Target, the protein-export chaperone SecB from Eubacteriales: MSEQNQSVLSFSHIVFDELSFKRLGFRQPDEQEIKTTIGCTVRSFAANQYGVTLTVQANKPSEYDASVQLTGYCEINDDFPQRDLILRENAAAILYPYARSALSLLTAQPETTPIVLPVVNIHDLAKNAASDNSSVS

Starting design, a 73-residue minibinder: REVLYELDPGITVTNKGKASIFVELILPIQEDGEDEVKVIQVGREEKEVDKDGSEIDKIADRFMAKAEKIINQ

Backbone model:
């Protein structure tokens, strides 16, 4: 049994705050820019008590706006160094799969360009966006 | 209920390979006996994403480390 795999974070509960999709129009050309914003708000309530809210917003102009927001509450040992970096990396990694699944479901509709976020963390999202930038032959 | 600080890291990416990395810190202020907040933009940087995303990680880590210094002052 590996204790090294135990997370520094343990969320007491996770809830979706918002699941929204607003259709603006029918499917637009694939060349049109899609903007995806991921934000991870960390609120400190006490020395070792935190609320982490992950927000994912996607916009394809003239086609849709989609938004997912969820919040988890957790504690971290006060003696742990670099707590805020650990919160950002570990909390986002725990919450991200929930947001990924929800956003994919919200955009998987007729006449809509679906968005499927990568399985991995936020920086891999940016890397995958660059890969999608490959030129046509 | 009573927030000691709020830390807002985020990233915006496009399907054209651009990213905007940002961190904002919100602190309560007790100068006038009123419940007010100070908003600090710790950093904001746009970058064309390289293949492995390592430059994005370095930018994010730099901003987060700066925010931690401010929080722990």
């Amino acid at each position: 049994m590996s204790e090294q795999n135990q997370s520094v974070l343990s969320f007491s509960h996770i809830v979706f705050d918002e699941l929204s999709f607003k259709r603006l129009g029918f499917r637009q050309p694939d060349e049109q820019e899609i903007k995806t914003t991921i934000g991870c708000t960390v609120r400190s309530f006490a020395a070792n008590q935190y609320g982490v809210t992950l927000t994912v917003q996607a916009n394809k102009p003239s086609e849709y706006d989609a938004s997912v927001q969820l919040t988890g509450y957790c504690e971290i040992n006060d003696d742990f160094p670099q707590r805020d970096l650990i919160l950002r990396e570990n909390a986002a990694a725990i919450l991200y799969p929930y947001a990924r699944s929800a956003l994919s479901l919200l955009t998987a509709q007729p006449e809509t360009t679906p968005i499927v976020l990568p399985v991995v963390n936020i920086h891999d999202l940016a890397k995958n966006a660059a890969s999608d930038n490959s030129s046509v032959s | 209920r009573e927030v000691l600080y709020e830390l807002d890291p985020g990233i915006t990416v496009t399907n054209k390979g651009k990213a905007s990395i940002f961190v904002e810190l919100i602190l309560p202020i007790q100068e006038d006996g009123e419940d007010e907040v100070k908003v600090i933009q710790v950093g904001r940087e746009e970058k064309e994403v390289d293949k492995d995303g390592s430059e994005i990680d370095k930018i994010a880590d730099r901003f987060m480390a700066k925010a931690e210094k401010i929080i722990n002052q």

The binder's first strand runs along the target's strand from Ile34 to Ser44, joined by backbone hydrogen bonds. Its helix meets the target's helices at Arg88 and His123. Nothing here was tested in an assay: the structures and all effects on binding are a model's predictions.

## Mutant 1

The binder's helix residue Met64 rests against target Arg88. What does M64F do?

Result: Predicted binding is essentially unchanged. Phenylalanine also lies against Arg88, so either hydrophobic side chain seems to serve. The starting design remains the running best.

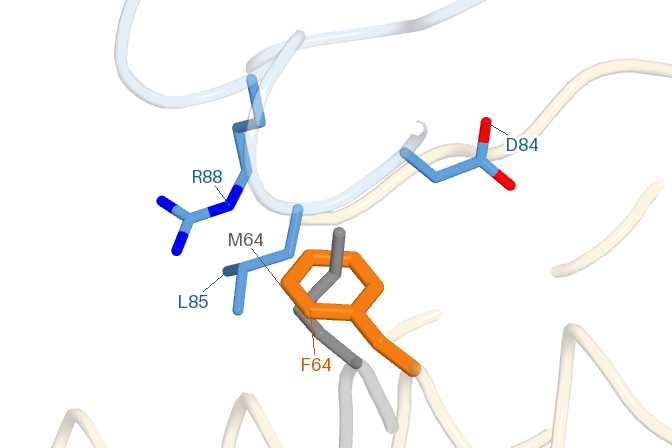
M64F near target Asp84, Leu85 and Arg88, with the old side chain gray, the new one orange and target residues blue. The close-ups each come from a single predicted structure, whose polar contacts are dashed; the text goes by what most predictions agree on, which may be fewer bonds.

## Mutant 2

Asn15, in the loop after the binder's first strand, hydrogen-bonds to the backbone of target Ile34. How does N15R fare?

Result: The change is expected to hurt and is dropped. The model finds no reliable pose, perhaps because long arginine cannot reproduce asparagine's short reach to the backbone.

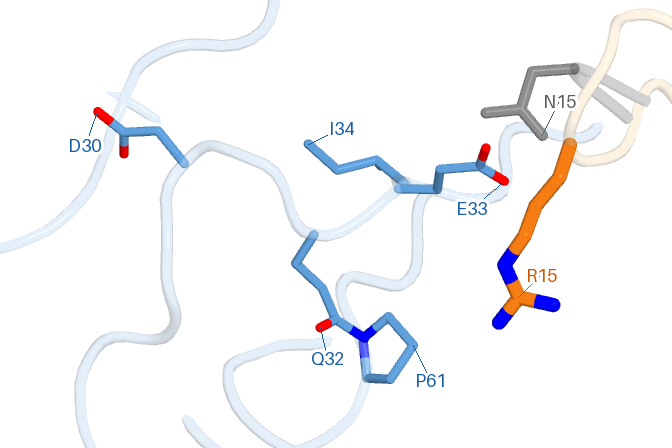
N15R near target Gln32, Glu33 and Ile34.

## Mutant 3

Ile21, in the binder's second strand, has no lasting target contact, while Asp57 in its helix leans on target His123. What comes of I21V+D57E?

Result: The pair is predicted to improve binding and becomes the running best. Val21 makes no lasting contact either, and Glu57 only grazes His123. Backbone hydrogen bonds appear from binder Gly17 to target Ala129 and from binder Asp52 to target His123. These may contribute, but neither change can be credited alone.

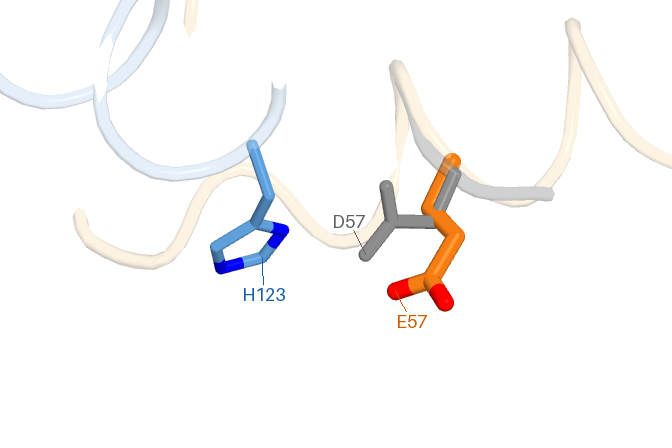
D57E beside target His123.

## Mutant 4

Pro9, in the binder's first strand, touches target Cys40 and shares a backbone hydrogen bond with it. What about P9M?

Result: This is computed to be favorable and is carried forward. Methionine keeps the Cys40 contacts and reaches target Arg88, although the new Gly17 and Asp52 bonds disappear. It probably suits a strand better than proline, and its length lets it bridge toward the target's helix.

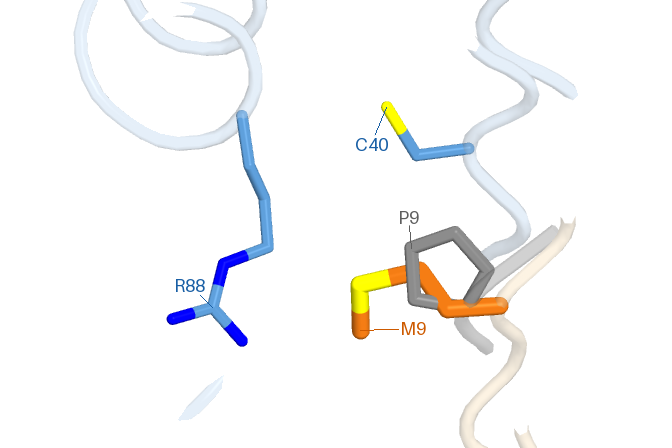
P9M with target Cys40 and Arg88.

## Mutant 5

The binder's loop residue Lys16 lies against target Glu33. Does K16R make a difference?

Result: It is predicted to be neutral and is not kept. Arginine also meets Glu33, and binder Asn15 gains a hydrogen bond to target Glu31. Either positive side chain appears to suit this acidic loop.

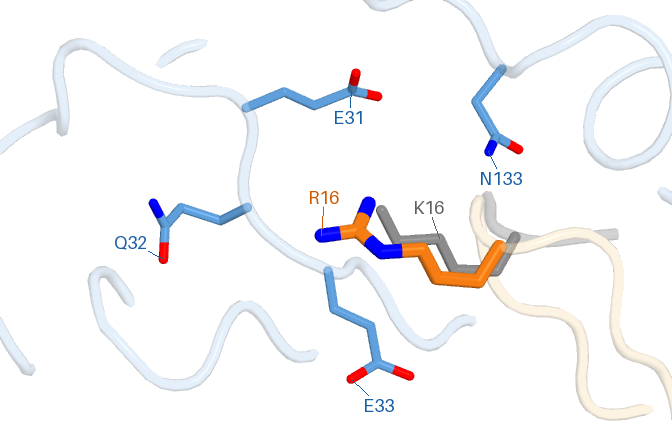
K16R near target Glu31, Gln32 and Glu33.

## Mutant 6

Binder Asn15 now hydrogen-bonds to the backbone of target Gln32 and Ile34 and nestles against Glu33 and Ile34. What happens with N15W?

Result: Predicted binding is greatly reduced, and Asn15 stays. As with arginine, no dependable pose emerges. Both failures suggest that this spot needs a compact polar side chain able to bond to the target's backbone.

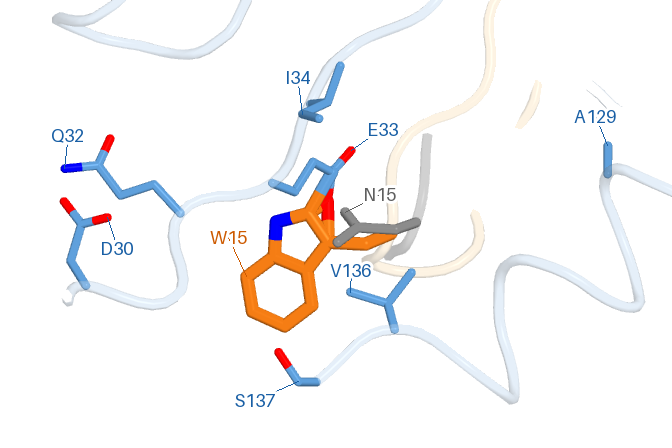
N15W near target Gln32, Glu33 and Ile34.

## Mutant 7

Ile71, near the end of the binder's helix, just brushes target Asp84. What does I71V do?

Result: It is predicted to impair binding and is discarded. Valine brushes Asp84 too, and binder Tyr5 gains contact with that residue. The contacts do not explain the loss, though valine is generally less favorable in helices.

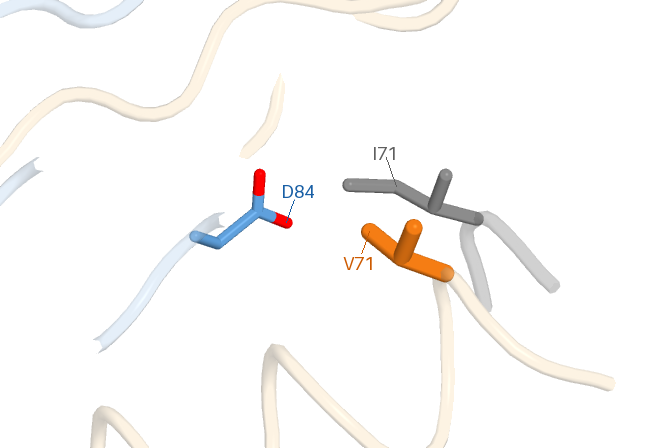
I71V beside target Asp84.

## Mutant 8

Gly10, in the binder's first strand, makes only faint contact with target Ile38 and Gly39. How does G10F fare?

Result: The change is predicted to be beneficial and joins the running best. The ring settles over Gly39, whose lack of a side chain likely leaves room to fill. Phenylalanine also favors strands more than glycine does.

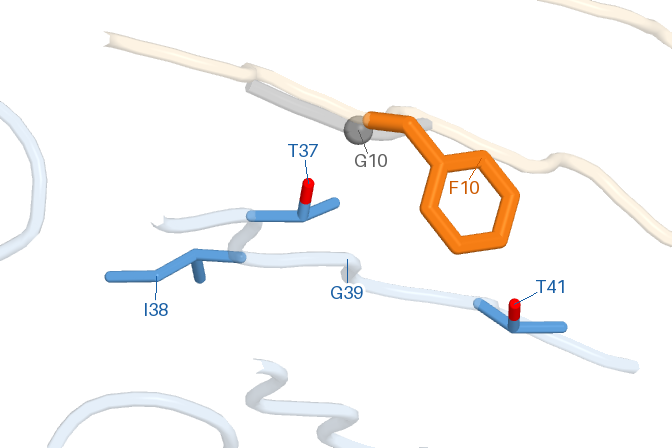
G10F with target Thr37, Ile38, Gly39 and Thr41.

## Mutant 9

At opposite ends of the binder's first strand, Leu4 covers target Ser44, Phe45 and Ala46, and Thr14 touches target Glu33 and Lys35. What comes of L4I+T14P?

Result: The pair is computed to be unfavorable, and neither is kept. Ile4 makes a backbone hydrogen bond with Ser44 but loses Ala46, while Pro14 only skims target Ile34 and Lys35. Binder Glu68 also leaves target Asp84. Proline may distort the strand, but either change could be responsible.

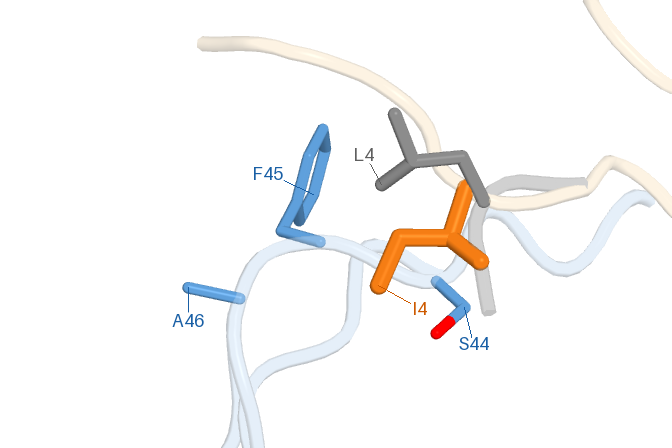
L4I with target Ser44, Phe45 and Ala46.

## Mutant 10

Thr12, in the binder's first strand, rests on target Lys35 and hydrogen-bonds to Thr37. What about T12H?

Result: This is expected to hurt badly, so Thr12 stays. Histidine still bonds to Thr37 but loses Lys35. Binder Val13, Thr14 and Val49 also lose touch with target Ala129, Lys35 and Ala130, respectively. Small, branched threonine probably seats this stretch in a way the ring cannot.

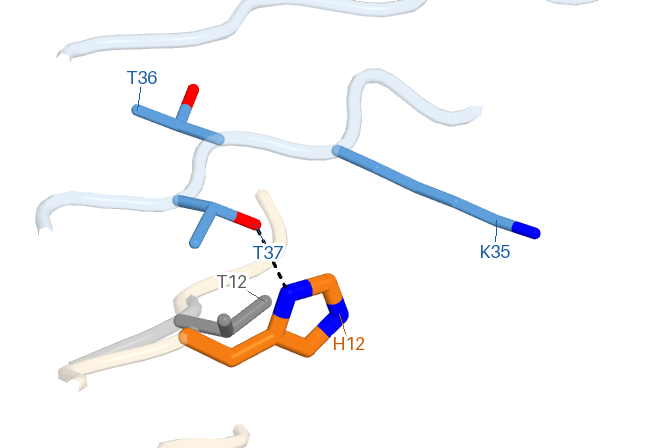
T12H with target Lys35, Thr36 and Thr37.

## Mutant 11

Asp61, in the binder's helix, forms a salt bridge with target Arg88. What happens with D61W?

Result: Predicted binding is reduced, and the change is dropped. The pose shifts, with tryptophan against target Ala129 and binder Glu57 moving from target His123 to Leu125. Binder Val13 and Val49 lose target Ala129 and Ala130. The added bulk apparently displaces the binder without making up for the lost charge pair.

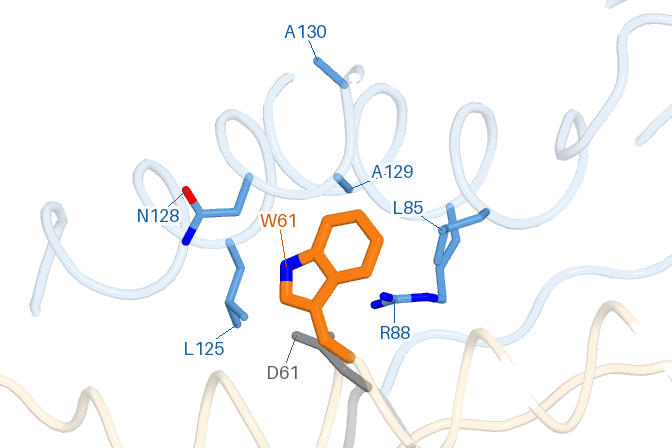
D61W near target Arg88, Leu125 and Ala129.

## Mutant 12

Leu7, in the binder's first strand, pairs backbone to backbone with target Val42. What does L7F do?

Result: It is predicted to be deleterious and is set aside. Phenylalanine keeps the bond and adds side-chain contact with Val42, so the contacts offer no explanation. A broad, rigid ring may simply fit poorly here.

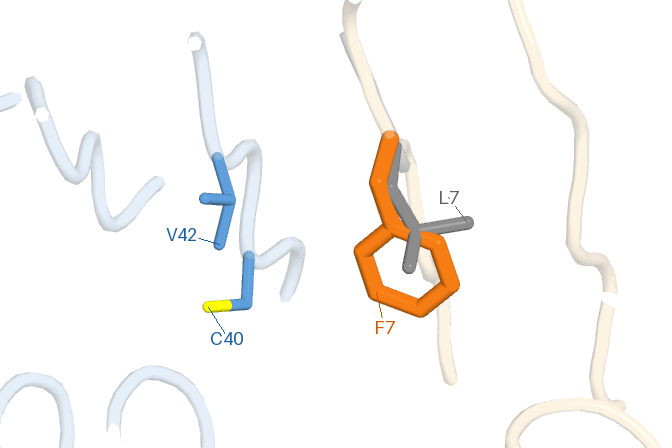
L7F with target Cys40 and Val42.

## Mutant 13

Binder Leu4 lies across target Ser44, Phe45 and Ala46. How does L4P fare?

Result: The change is predicted to impair binding, and Leu4 stays. Proline only grazes Ser44, and binder Glu68 is no longer close to the like-charged target Asp84. Losing leucine's hydrophobic cover is a likely cost, and proline also pairs poorly in strands.

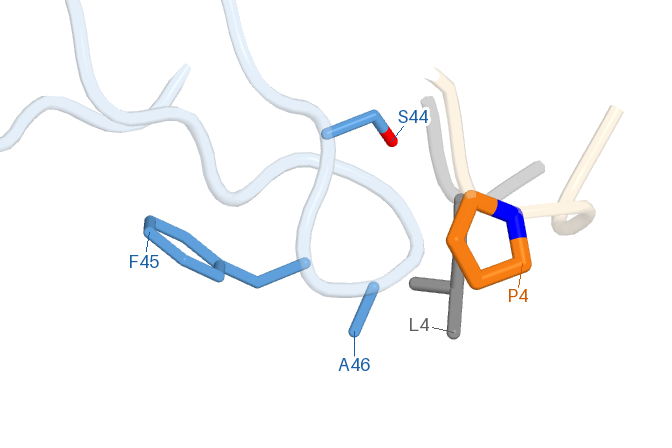
L4P with target Ser44, Phe45 and Ala46.

## Mutant 14

Val3, near the binder's N-terminus, now has only a glancing contact with target Ser44. Does V3N make a difference?

Result: Predicted binding is about the same, and the change is not adopted. Asparagine is equally peripheral, suggesting that little depends on this side chain.

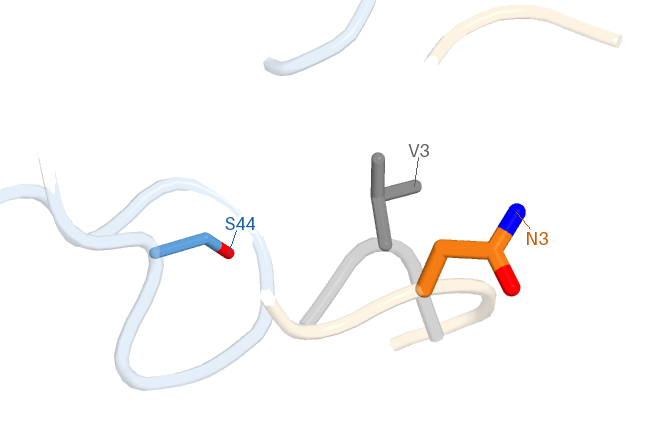
V3N beside target Ser44.

## Mutant 15

Binder Leu7 shares a backbone hydrogen bond with target Val42. What about L7K?

Result: This is predicted to be neutral, leaving the running best as it is. Lysine keeps the bond and forms a salt bridge with target Asp84. However, binder Glu68 loses Asp84 and binder Thr14 loses target Lys35, which may offset the gain. Flexible lysine seems easier to accommodate than phenylalanine.

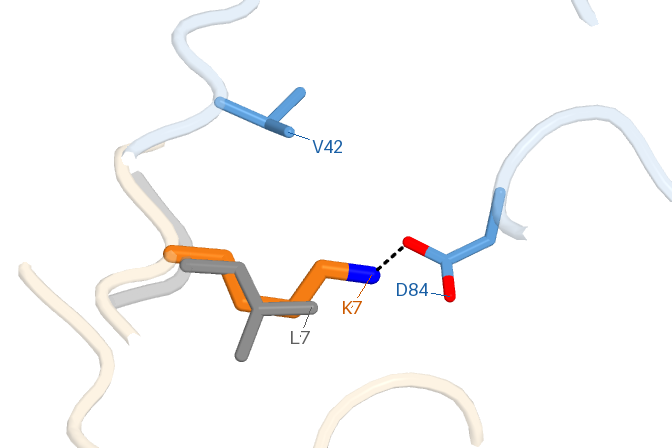
L7K with target Val42 and Asp84.

## Mutant 16

Binder Phe10 covers target Gly39, and Asp50, in a binder loop, lightly touches target Ala130. What comes of F10N+D50N?

Result: The pair is expected to hurt and is not kept. Asn10 only skims target Thr37, Ile38 and Gly39, and Asn50 has no lasting contact. Losing the ring is a plausible cause given the gain from G10F, although D50N may contribute.

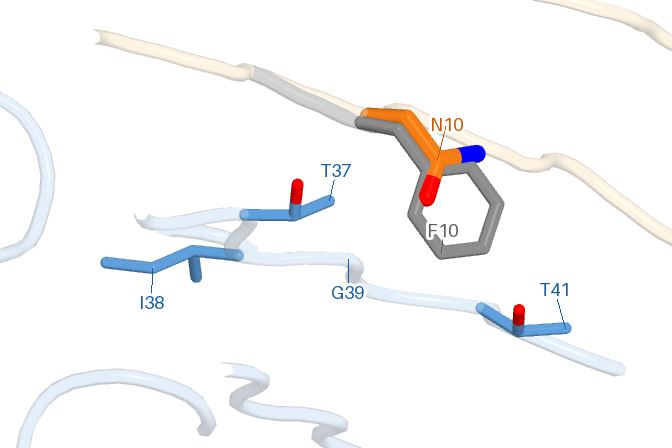
F10N with target Thr37, Ile38, Gly39 and Thr41.

## Mutant 17

Pro28, in the binder's second strand, has no lasting contact with the target. What happens with P28S?

Result: Predicted binding is improved, and this becomes the running best. Serine also stays off the target, but binder Tyr5 gains contact with target Val42 and Tyr50 and a backbone hydrogen bond to Ser44. Binder Thr14, Val49 and Met64 lose target Lys35, Ala130 and Arg88, respectively. The effect is presumably indirect, with proline's removal letting the binder's sheet settle differently.

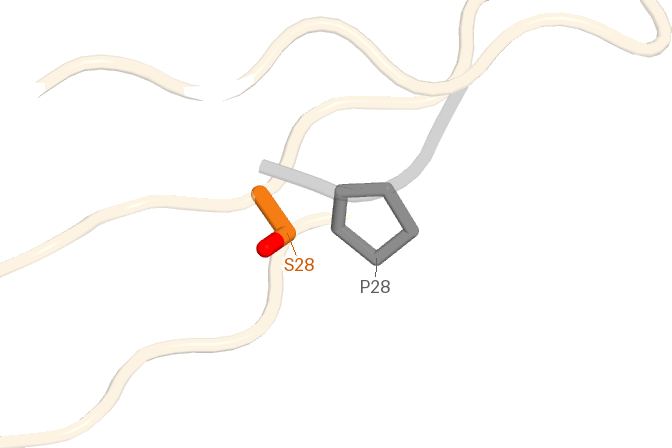
P28S, with the old binder laid onto the new pose and no target residue close enough to draw.

## Mutant 18

Binder Tyr5 sits against target Val42, Ser44 and Tyr50 and hydrogen-bonds to Ser44 through the backbone. Lys18, in the binder's second strand, has no lasting target contact. What does Y5W+K18T do?

Result: Together they are predicted to be neutral and are not adopted. Trp5 reproduces tyrosine's contacts, and Thr18 stays off the target. Either aromatic ring seems to fit, though neither change is tried alone.

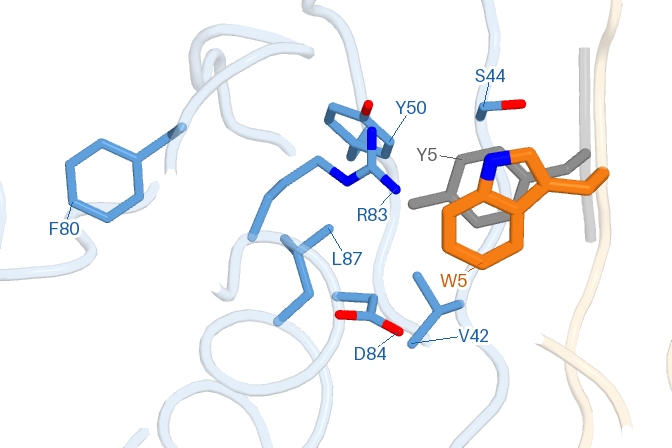
Y5W with target Val42, Ser44 and Tyr50.

## The final design

The overall best is mutant 17, carrying P9M+G10F+I21V+P28S+D57E. Its predicted binding is greatly improved over the start, and its interface is modelled with confidence.

Final sequence: REVLYELDMFITVTNKGKASVFVELILSIQEDGEDEVKVIQVGREEKEVDKDGSEIEKIADRFMAKAEKIINQ

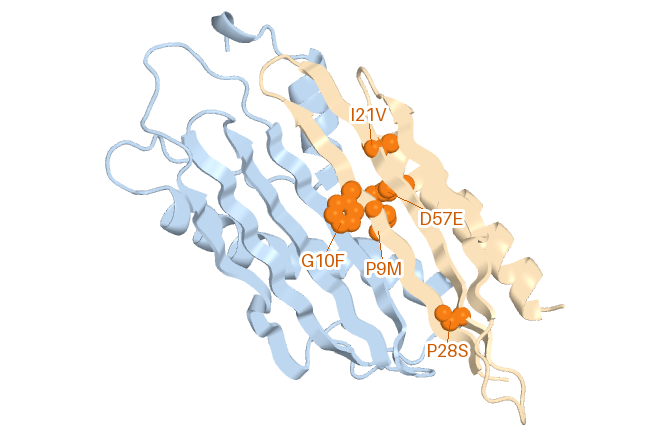
The final complex, with the target pale blue, the binder pale orange and side chains that differ from the start as orange spheres.

## What this target wants

The predictions favor a binder strand, residues 4 to 14, paired along the target's exposed strand. They favor leucine at 4 against target Phe45, an aromatic at 5 by Val42 and Tyr50, methionine at 9 reaching Cys40 and Arg88, and phenylalanine at 10 over Gly39. Binder Glu6 pairs with target Arg43, while binder Ile11 and Val13 supply hydrophobic contact with the target's helix at Ile122, Ala126 and Ala129. Compact, polar Thr12 and Asn15 appear especially important.

On the binder's helix, the predictions favor keeping Asp61 opposite target Arg88 and retaining Ile71, which ends up against target Phe80 alongside binder Met64 and Glu68. Binder Glu57 hydrogen-bonds to target His123 in the final model, though its benefit is not separated from that of I21V.

The predictions argue against bulky replacements at binder positions 12, 15 and 61, phenylalanine at 7, and proline at 4, 9 or 28. An added contact is not enough by itself, and a change away from the interface can still improve predicted binding.